# Side-chain swaps in an antibody Fv against OsmC

The target was the osmotically inducible protein OsmC from Bacteroidota.

Target sequence: MEVIVSAAIQQEPYETKVQARQHTITTDEPIALGGKDKGMNPFELLAASLATCTAATLKMYVDRKKWQVEEIHVEVKVNYNKAEAFTNMDRKISFSAPQLSTEQKESLYGIANRCPVHKLLEGQIGITTIIQS

Starting heavy (HC) and light (LC) chains, each numbered sequentially: VH: EVQLQESGPSLVKPSQTLSLTCSVTGDSVSDDEYSWIRKFPGNKLEYMGYINHEGDTYYHPSLKSRISITRDTSKNQHYLQLSSVTTEDTATYYCANDVTGYWGEGTLVTVSA VL: DIVLTQSPATLSVTPGDSVSLSCRASQSVGKFLHWYQQKSHESPRLLIKYATLLMSGIPSRFSGSGSGTDFTLSINSVETEDFGMYFCQQDLTDTRTFGGGTKLEIK

Predicted complex (target, then binder):
């Protein structure tokens, strides 16, 4: 699977236009970090990637099982420890009615771990860089 | 509760195709990822491959030329075919639901002339 | 293939002893490490998934720990029903692999 995303920033700190296929979003930094708060920042996009992948994967599963779930809520906290060079990501998942059984929750726990972004983040990642003229 | 039961021949001759059936109750075979695992004499376990809810398959590279995993949703079954067997394919064969971690009872298959 | 090395191969204990079983991965598997129990003439039973999650219906004397490459299954106060084979399994990659097993037997 290949995904191509482009990001372009100009003179304004730090509003950035991000495009994938025909879709665009705006990112920025909060005012406290010198930006204008016009959109999510890069760490928030990382958290959003895991949160949205989790929500979609769970939704596809409950729909296949025909389990009646009104809302799936996913919160992801990212704590980057620069001194130790590691990142902790805490994912909290909740379901609004109806009440799910213990067995159903165990299956949903497993399905959340099977989301592609989770497996990607737990795997080996290589980053190569080329500066073009 | 998901329950799985393997069935098929207990004796297969070398060069033939081993065909096994996994019958599933308590879940639809199209709703989860289902797999085949075998246990060799000496307690070595080998994950052979899976079929997922979309019908996509994965096969262990060492088996890829000889293995086929398919399913029939109307019968709620999935199947293992392993061609060109040798005595090294003698094992207990299990089917499993990869989401719940439930395994079938297993069926011993002996490959012998 | 990611190799899982289990140690010891055999562990002889008296009921009431507390024990730890080791599983070491040849490369990091994060928390994608699961523990199974298999008694004679039975199918494997999932005890712990994702390194630490105890499955419902499994006695609380079982626990799991670790991440990355080093994992431990602990049994606090072994009971006679606990004797059998214990396997670790990883599923970070599609080429899923099992450890060689630890036999827990009565001394």
């Amino acid at each position: 699977m290949e995904v191509i995303v482009s990001a372009a920033i100009q003179q304004e700190p730090y509003e950035t236009k991000v495009q994938a296929r025909q879709h665009t979003i705006t990112t920025d930094e909060p005012i406290a970090l010198g930006g204008k708060d016009k959109g999510m920042n890069p760490f928030e996009l990382l958290a959003a990637s895991l949160a949205t992948c989790t929500a979609a994967t769970l939704k596809m599963y409950v729909d296949r099982k025909k389990w009646q779930v009104e809302e799936i809520h996913v919160e992801v906290k990212v704590n980057y420890n620069k001194a130790e060079a590691f990142t902790n990501m805490d994912r909290k998942i909740s379901f609004s009615a109806p009440q799910l059984s213990t067995e159903q929750k165990e299956s949903l726990y497993g399905i959340a771990n099977r989301c592609p972004v989770h497996k990607l983040l737990e795997g080996q990642i290589g980053i190569t860089t080329i500066i073009q003229s | 509760e998901v329950q799985l039961q393997e069935s098929g021949p207990s004796l297969v001759k070398p060069s033939q195709t081993l065909s096994l059936t996994c019958s599933v109750t308590g879940d639809s075979v199209s709703d989860d990822e289902y797999s085949w695992i075998r246990k060799f004499p000496g307690n070595k376990l080998e994950y052979m491959g899976y079929i997922n809810h979309e019908g996509d398959t994965y096969y262990h590279p060492s088996l890829k030329s000889r293995i086929s995993i398919t399913r029939d949703t109307s019968k709620n079954q999935h199947y293992l075919q392993l061609s060109s067997v040798t005595t090294e394919d003698t094992a207990t064969y299990y089917c499993a639901n990869d989401v719940t971690g439930y395994w079938g009872e297993g069926t011993l298959v002996t490959v012998s002339a | 293939d990611i190799v899982l090395t289990q140690s010891p191969a055999t562990l002889s204990v008296t009921p009431g002893d507390s024990v730890s079983l080791s599983c070491r991965a040849s490369q990091s598997v994060g928390k994608f490490l699961h523990w199974y129990q298999q008694k004679s003439h039975e199918s494997p039973r999932l005890l712990i998934k994702y390194a630490t999650l105890l499955m419902s219906g499994i006695p609380s004397r079982f626990s799991g720990s670790g991440s990355g490459t080093d994992f431990t299954l602990s049994i606090n106060s072994v009971e006679t029903e606990d004797f059998g084979m214990y396997f670790c399994q990883q599923d970070l990659t599609d080429t899923r692999t099992f450890g060689g097993g630890t036999k827990l037997e009565i001394k």

Every structure and outcome here came from a prediction, and none from an experiment.

## Trial 1: LC K31G/L53E

LC K31, in CDR-L1, grazed target E122, and LC L53, in CDR-L2, packed against target Y109. Computed binding fell sharply, and the starting design remained the running best. The variant had no reliable pose. Replacing a hydrophobic contact with a charge may have hurt, as may the flexibility of glycine.

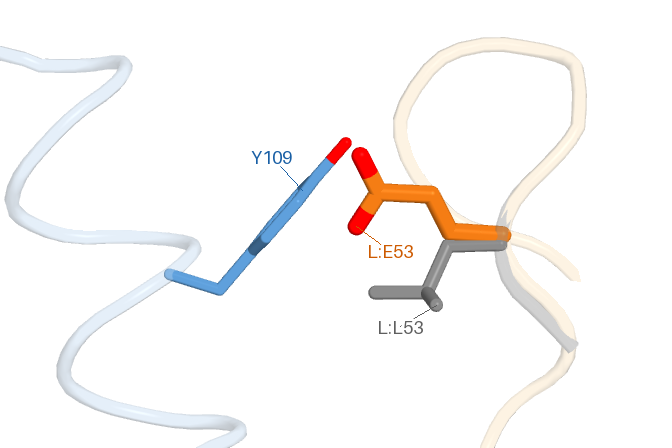
LC L53E near target Y109, with the variant overlaid on the earlier pose, the old side chain gray, the new one orange and target residues blue. Each close-up shows one of several predicted models, with close polar atoms joined by dashes; the discussion ignores those that don't recur across predictions.

## Trial 2: LC G30V/Y50I

LC G30, in CDR-L1, lay at the edge of target E122. LC Y50, in CDR-L2, rested on target Y109, G110 and N113 and hydrogen-bonded to the G110 backbone. The calculation disfavored the pair. Valine packed on E122, but isoleucine no longer reached G110. LC F32 also lost target H118 and K119, and HC E33 its salt bridge to target R114, so the cost could have had several sources.

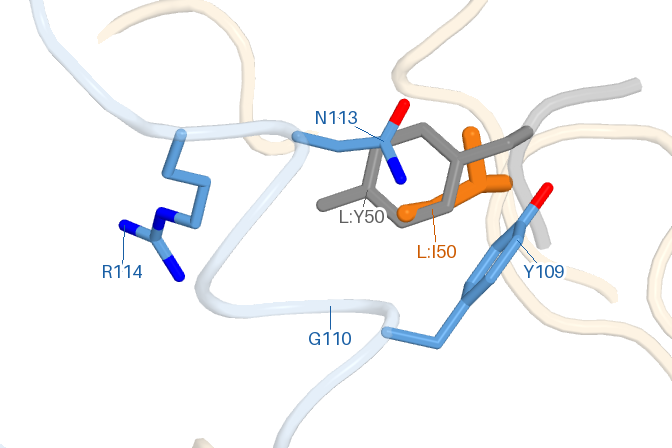
LC Y50I with target Y109, G110, N113 and R114.

## Trial 3: HC Y102T, LC Y50N

HC Y102, in CDR-H3, brushed target E103, while LC Y50 lay across the helix bearing target G110. Computed binding hardly moved, and the running best stood. Threonine made no steady contact, and asparagine kept target Y109 and N113 but lost G110. The contacts did not explain why this was tolerated.

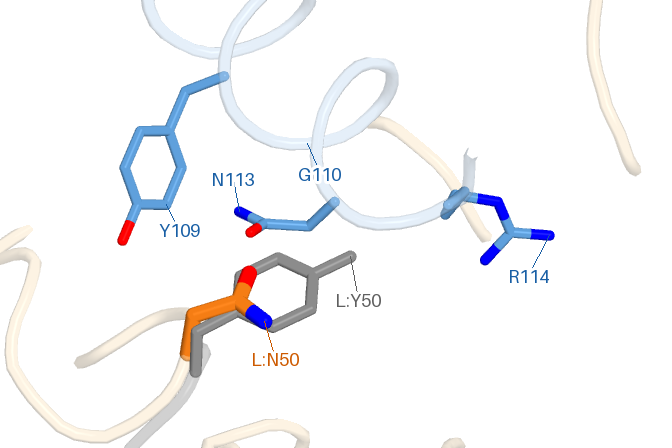
LC Y50N with target Y109, G110, N113 and R114.

## Trial 4: HC D98N, LC L53F

HC D98, in CDR-H3, had only marginal contact with target R114, and LC L53 packed on target Y109. Computed binding went up, making this the running best. Asparagine had no lasting target contact, whereas phenylalanine covered target E106 as well as Y109. The broader ring plausibly helped, though neither swap was tried alone. The gain came despite a lost backbone hydrogen bond between LC D91 and target K119.

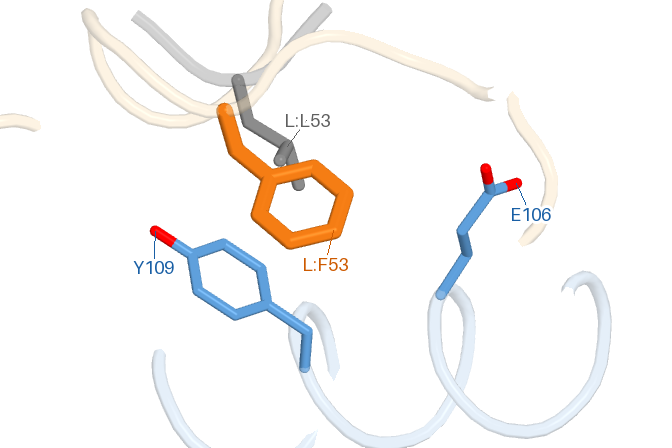
LC L53F with target E106 and Y109.

## Trial 5: LC L92F

LC L92, in CDR-L3, leaned on target E122. The calculation favored this single swap, and it joined the running best. Phenylalanine packed on target K119 and E122 and made a backbone hydrogen bond to K119, while LC F32 gained contact with target R114. Lysine and glutamate have nonpolar stems beneath their charged tips, and the ring probably covered these better than leucine had.

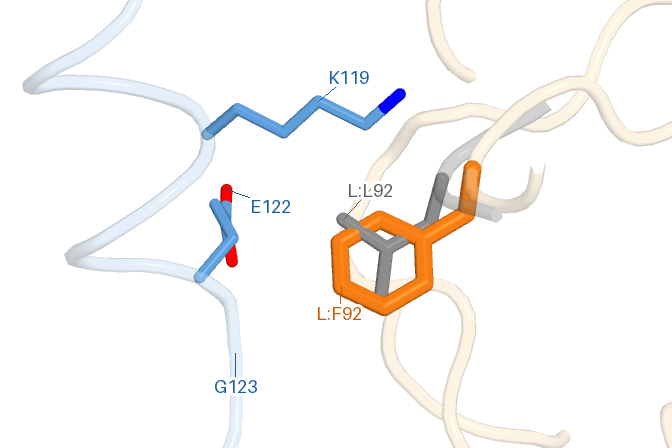
LC L92F with target K119, E122 and G123.

## Trial 6: LC F53M/F92P

LC F53 lay against target E106 and Y109, and LC F92 against target K119 and E122. Computed binding went down, so both rings stayed. Methionine preserved the contacts at position 53, but proline only skimmed target R114 and K119 and lacked the backbone hydrogen bond. That made the proline, with its short, constrained side chain, the likelier cause.

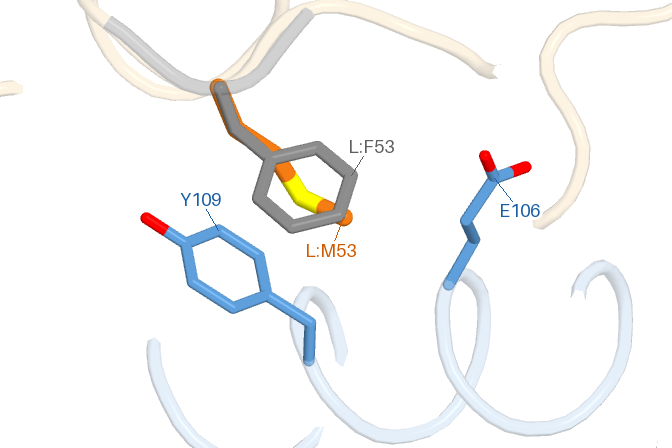
LC F53M with target E106 and Y109.

## Trial 7: LC F32L/Y50F

LC F32, in CDR-L1, packed among target R114, H118, K119 and E122, and LC Y50 was hydrogen-bonded to target G110. The pair was strongly disfavored by the calculation. Leucine made only glancing contact with R114 and E122. Phenylalanine kept the tyrosine's packing and added R114, but had no hydroxyl for the hydrogen bond. LC D91 also lost a backbone hydrogen bond to R114. The lost packing at position 32 seemed the larger problem, though it was not isolated.

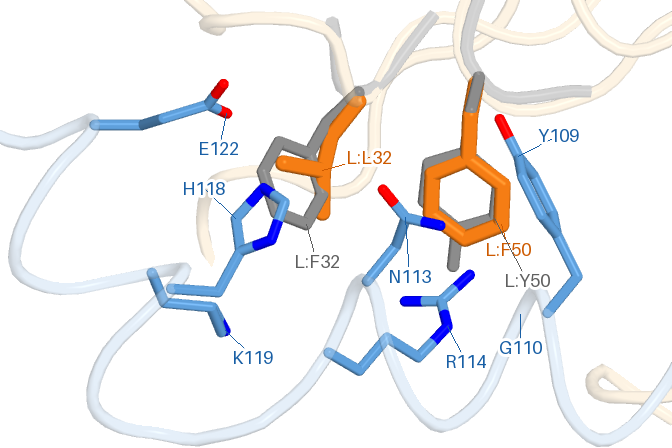
LC Y50F and F32L with target Y109, G110, N113, R114, H118, K119 and E122.

## Trial 8: HC D31F, LC F92Y

HC D31, in CDR-H1, packed on target R64 and K65, with a backbone hydrogen bond to R64. LC F92 covered target K119 and E122. Computed binding dropped steeply. The new HC ring retained the aspartate's contacts, while tyrosine kept the backbone bond to K119 but lost the packing. Its hydroxyl may have fitted poorly, and removing an acid beside two basic target residues may also have hurt.

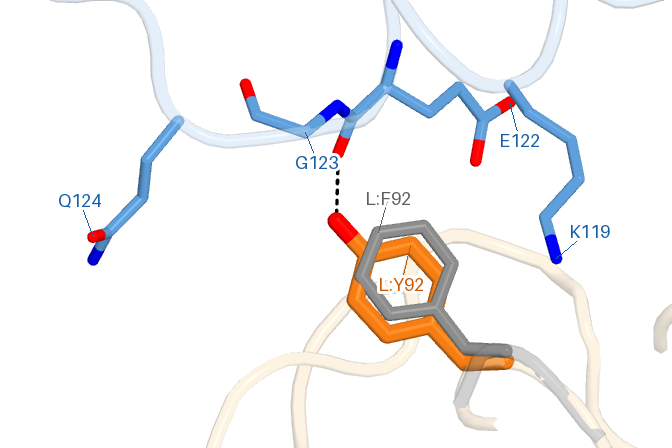
LC F92Y with target K119, E122, G123 and Q124.

## Trial 9: HC D32Y, LC Y50Q

HC D32, in CDR-H1, formed a salt bridge with target K65 and both packed on and hydrogen-bonded to target Y61. LC Y50 sat over target Y109, G110 and N113. The calculation strongly disfavored the variant, and no dependable pose emerged. Tyrosine could not supply the aspartate's charge, nor glutamine the old ring's flat face, so two anchors may have been weakened at once.

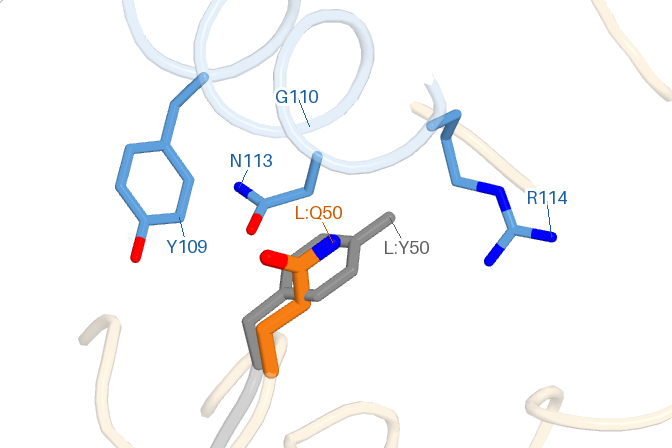
LC Y50Q, overlaid on the earlier pose, with target Y109, G110, N113 and R114.

## Trial 10: LC K31N/F53Y

LC K31 made slight contact with target E122, and LC F53 packed on target E106 and Y109. Computed binding rose, and both swaps entered the running best. Asparagine hydrogen-bonded to target N113 and H118, tyrosine kept the ring's contacts, and LC M55 came to rest on E106. A short amide seemed well suited to these polar partners, although its share of the gain could not be separated from the tyrosine's.

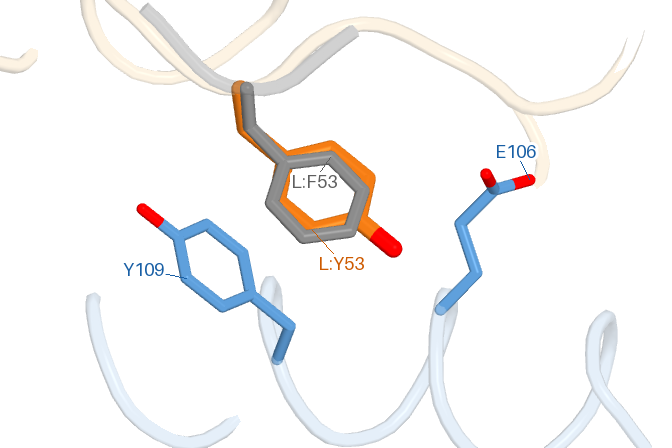
LC F53Y with target E106 and Y109.

## Trial 11: LC Y50D

LC Y50 still packed on target Y109, G110 and N113 and bonded to the G110 backbone. Computed binding declined with aspartate in its place. The acid gained a salt bridge to target R114 and a hydrogen bond to N113, but lost G110. LC N31 also gave up its hydrogen bonds, and LC M55 its packing. The new charge pair apparently did not repay these losses.

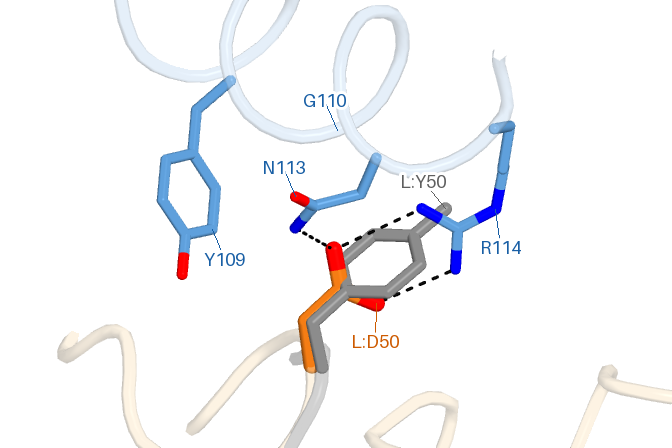
LC Y50D with target Y109, G110, N113 and R114.

## Trial 12: LC G30F

LC G30 only just reached target E122. This swap was heavily disfavored by the calculation. Phenylalanine packed on E122, but LC N31 lost its bond to target H118 and LC F92 its packing on target K119. The bulky ring probably displaced more useful neighbors or altered the loop's shape.

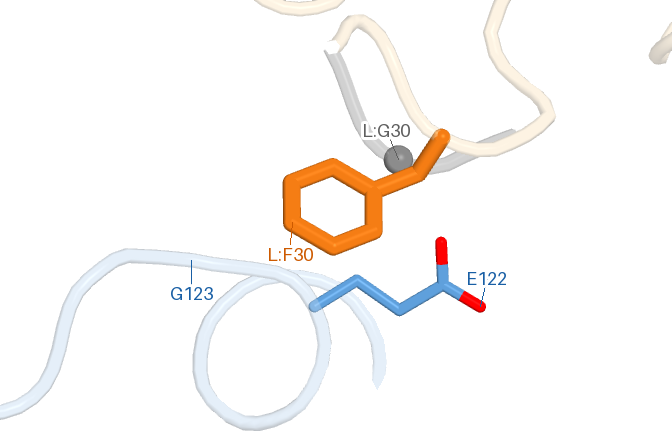
LC G30F with target E122 and G123.

## Trial 13: LC Y50I

The ring of LC Y50, lying over target Y109, G110 and N113, was again replaced by isoleucine, this time alone. Computed binding went down. Isoleucine held Y109 and N113 but lost both the packing and the hydrogen bond at G110. Glycine leaves a helix backbone exposed, and a branched side chain likely matched that surface less well than a flat ring.

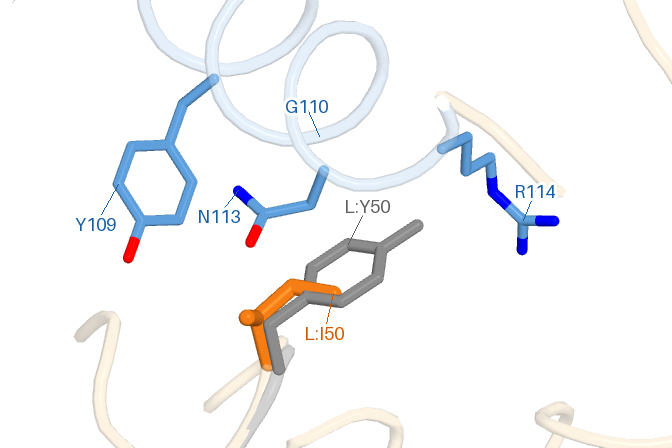
LC Y50I with target Y109, G110, N113 and R114.

## Trial 14: LC Y50S

This swap kept a hydroxyl but removed the ring with which LC Y50 spanned target Y109, G110 and N113. The calculation favored the running best over it. Serine scarcely touched Y109 and N113, and was presumably too short to carry its hydroxyl to G110.

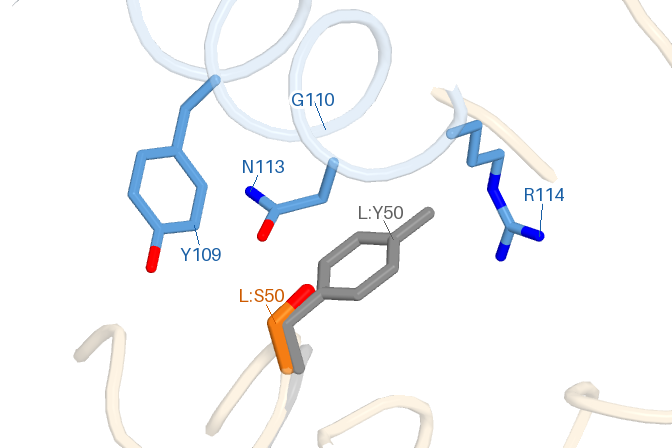
LC Y50S with target Y109, G110, N113 and R114.

## Trial 15: LC M55H/F92N

LC M55, in CDR-L2, packed on target E106, while LC F92 covered target K119, E122 and G123. The pair lowered computed binding. Histidine added a hydrogen bond to E106, and LC K49 traded its bond to the E106 backbone for a salt bridge. Asparagine kept only the backbone bond to K119, suggesting that the lost ring outweighed the polar gains.

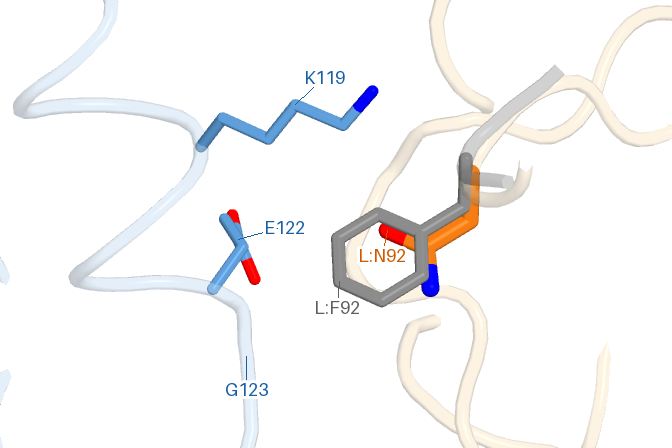
LC F92N with target K119, E122 and G123.

## Trial 16: HC D31G

HC D31 packed on target K65 and made a backbone hydrogen bond to target R64. Computed binding was essentially unchanged, and the running best was retained. Glycine lost the packing but kept the bond, so the side chain seemed to add little. This made lost charge a less likely explanation for trial 8.

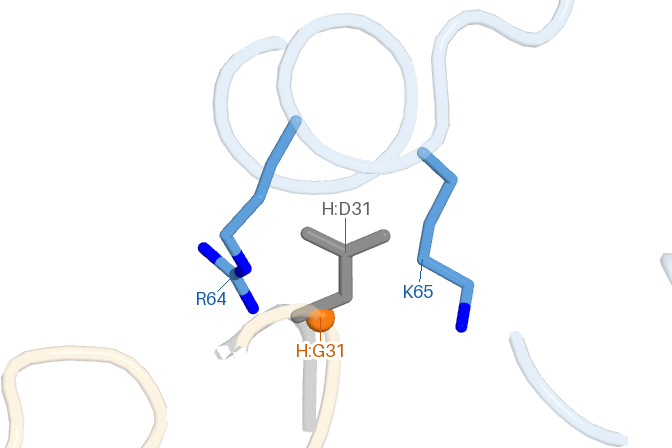
HC D31G with target R64 and K65.

## Trial 17: HC D27P

HC D27, in CDR-H1, formed a salt bridge with target K65. The calculation disfavored the swap. Proline merely grazed K65, and HC D32 stopped packing on target Y61. Both the missing charge and a stiffer loop could have contributed.

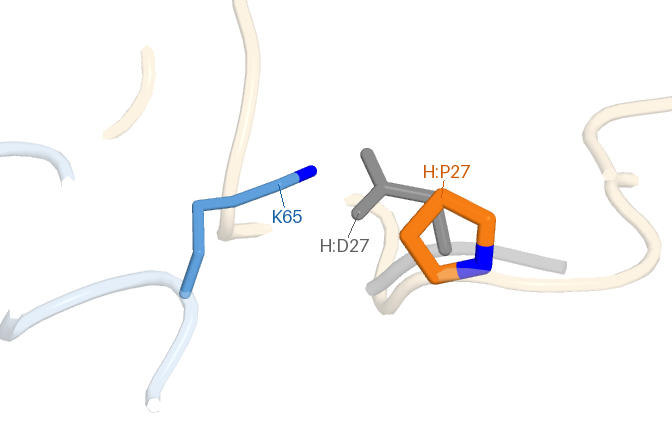
HC D27P with target K65.

## What the predictions favored

The overall best design came from trial 10 and carried HC D98N and LC K31N/L53Y/L92F. Its computed binding was far above that of the start, and its interface was predicted with confidence.

Final sequences: VH: EVQLQESGPSLVKPSQTLSLTCSVTGDSVSDDEYSWIRKFPGNKLEYMGYINHEGDTYYHPSLKSRISITRDTSKNQHYLQLSSVTTEDTATYYCANNVTGYWGEGTLVTVSA VL: DIVLTQSPATLSVTPGDSVSLSCRASQSVGNFLHWYQQKSHESPRLLIKYATYLMSGIPSRFSGSGSGTDFTLSINSVETEDFGMYFCQQDFTDTRTFGGGTKLEIK

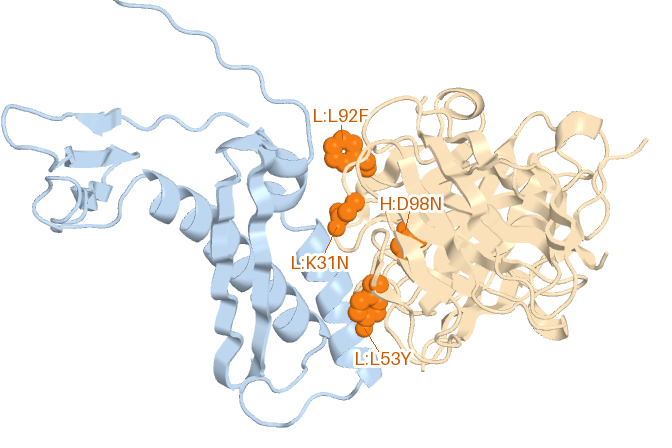
The final complex, with the target pale blue, the binder pale orange and side chains that differ from the start as orange spheres.

The predictions favored aromatic LC side chains along the target surface from E106 to G123. LC Y50 covered target Y109, G110 and N113 and bonded to the G110 backbone. Every single swap there was disfavored, although asparagine was tolerated in one pair. Phenylalanine at LC 92, over target K119 and E122, gave the only gain traceable to one swap. Evidence from pairs also supported phenylalanine at LC 32, a ring at LC 53 against target E106 and Y109, and asparagine at LC 31 beside target N113 and H118.

On the HC side, the predictions favored keeping acids facing target K65, at position 27 and, less certainly, 32. HC 31 appeared to need little beyond its backbone. The changes to avoid were bulk at LC 30, proline at HC 27, and trading a well-seated ring for a small or polar side chain, even one that made a new salt bridge.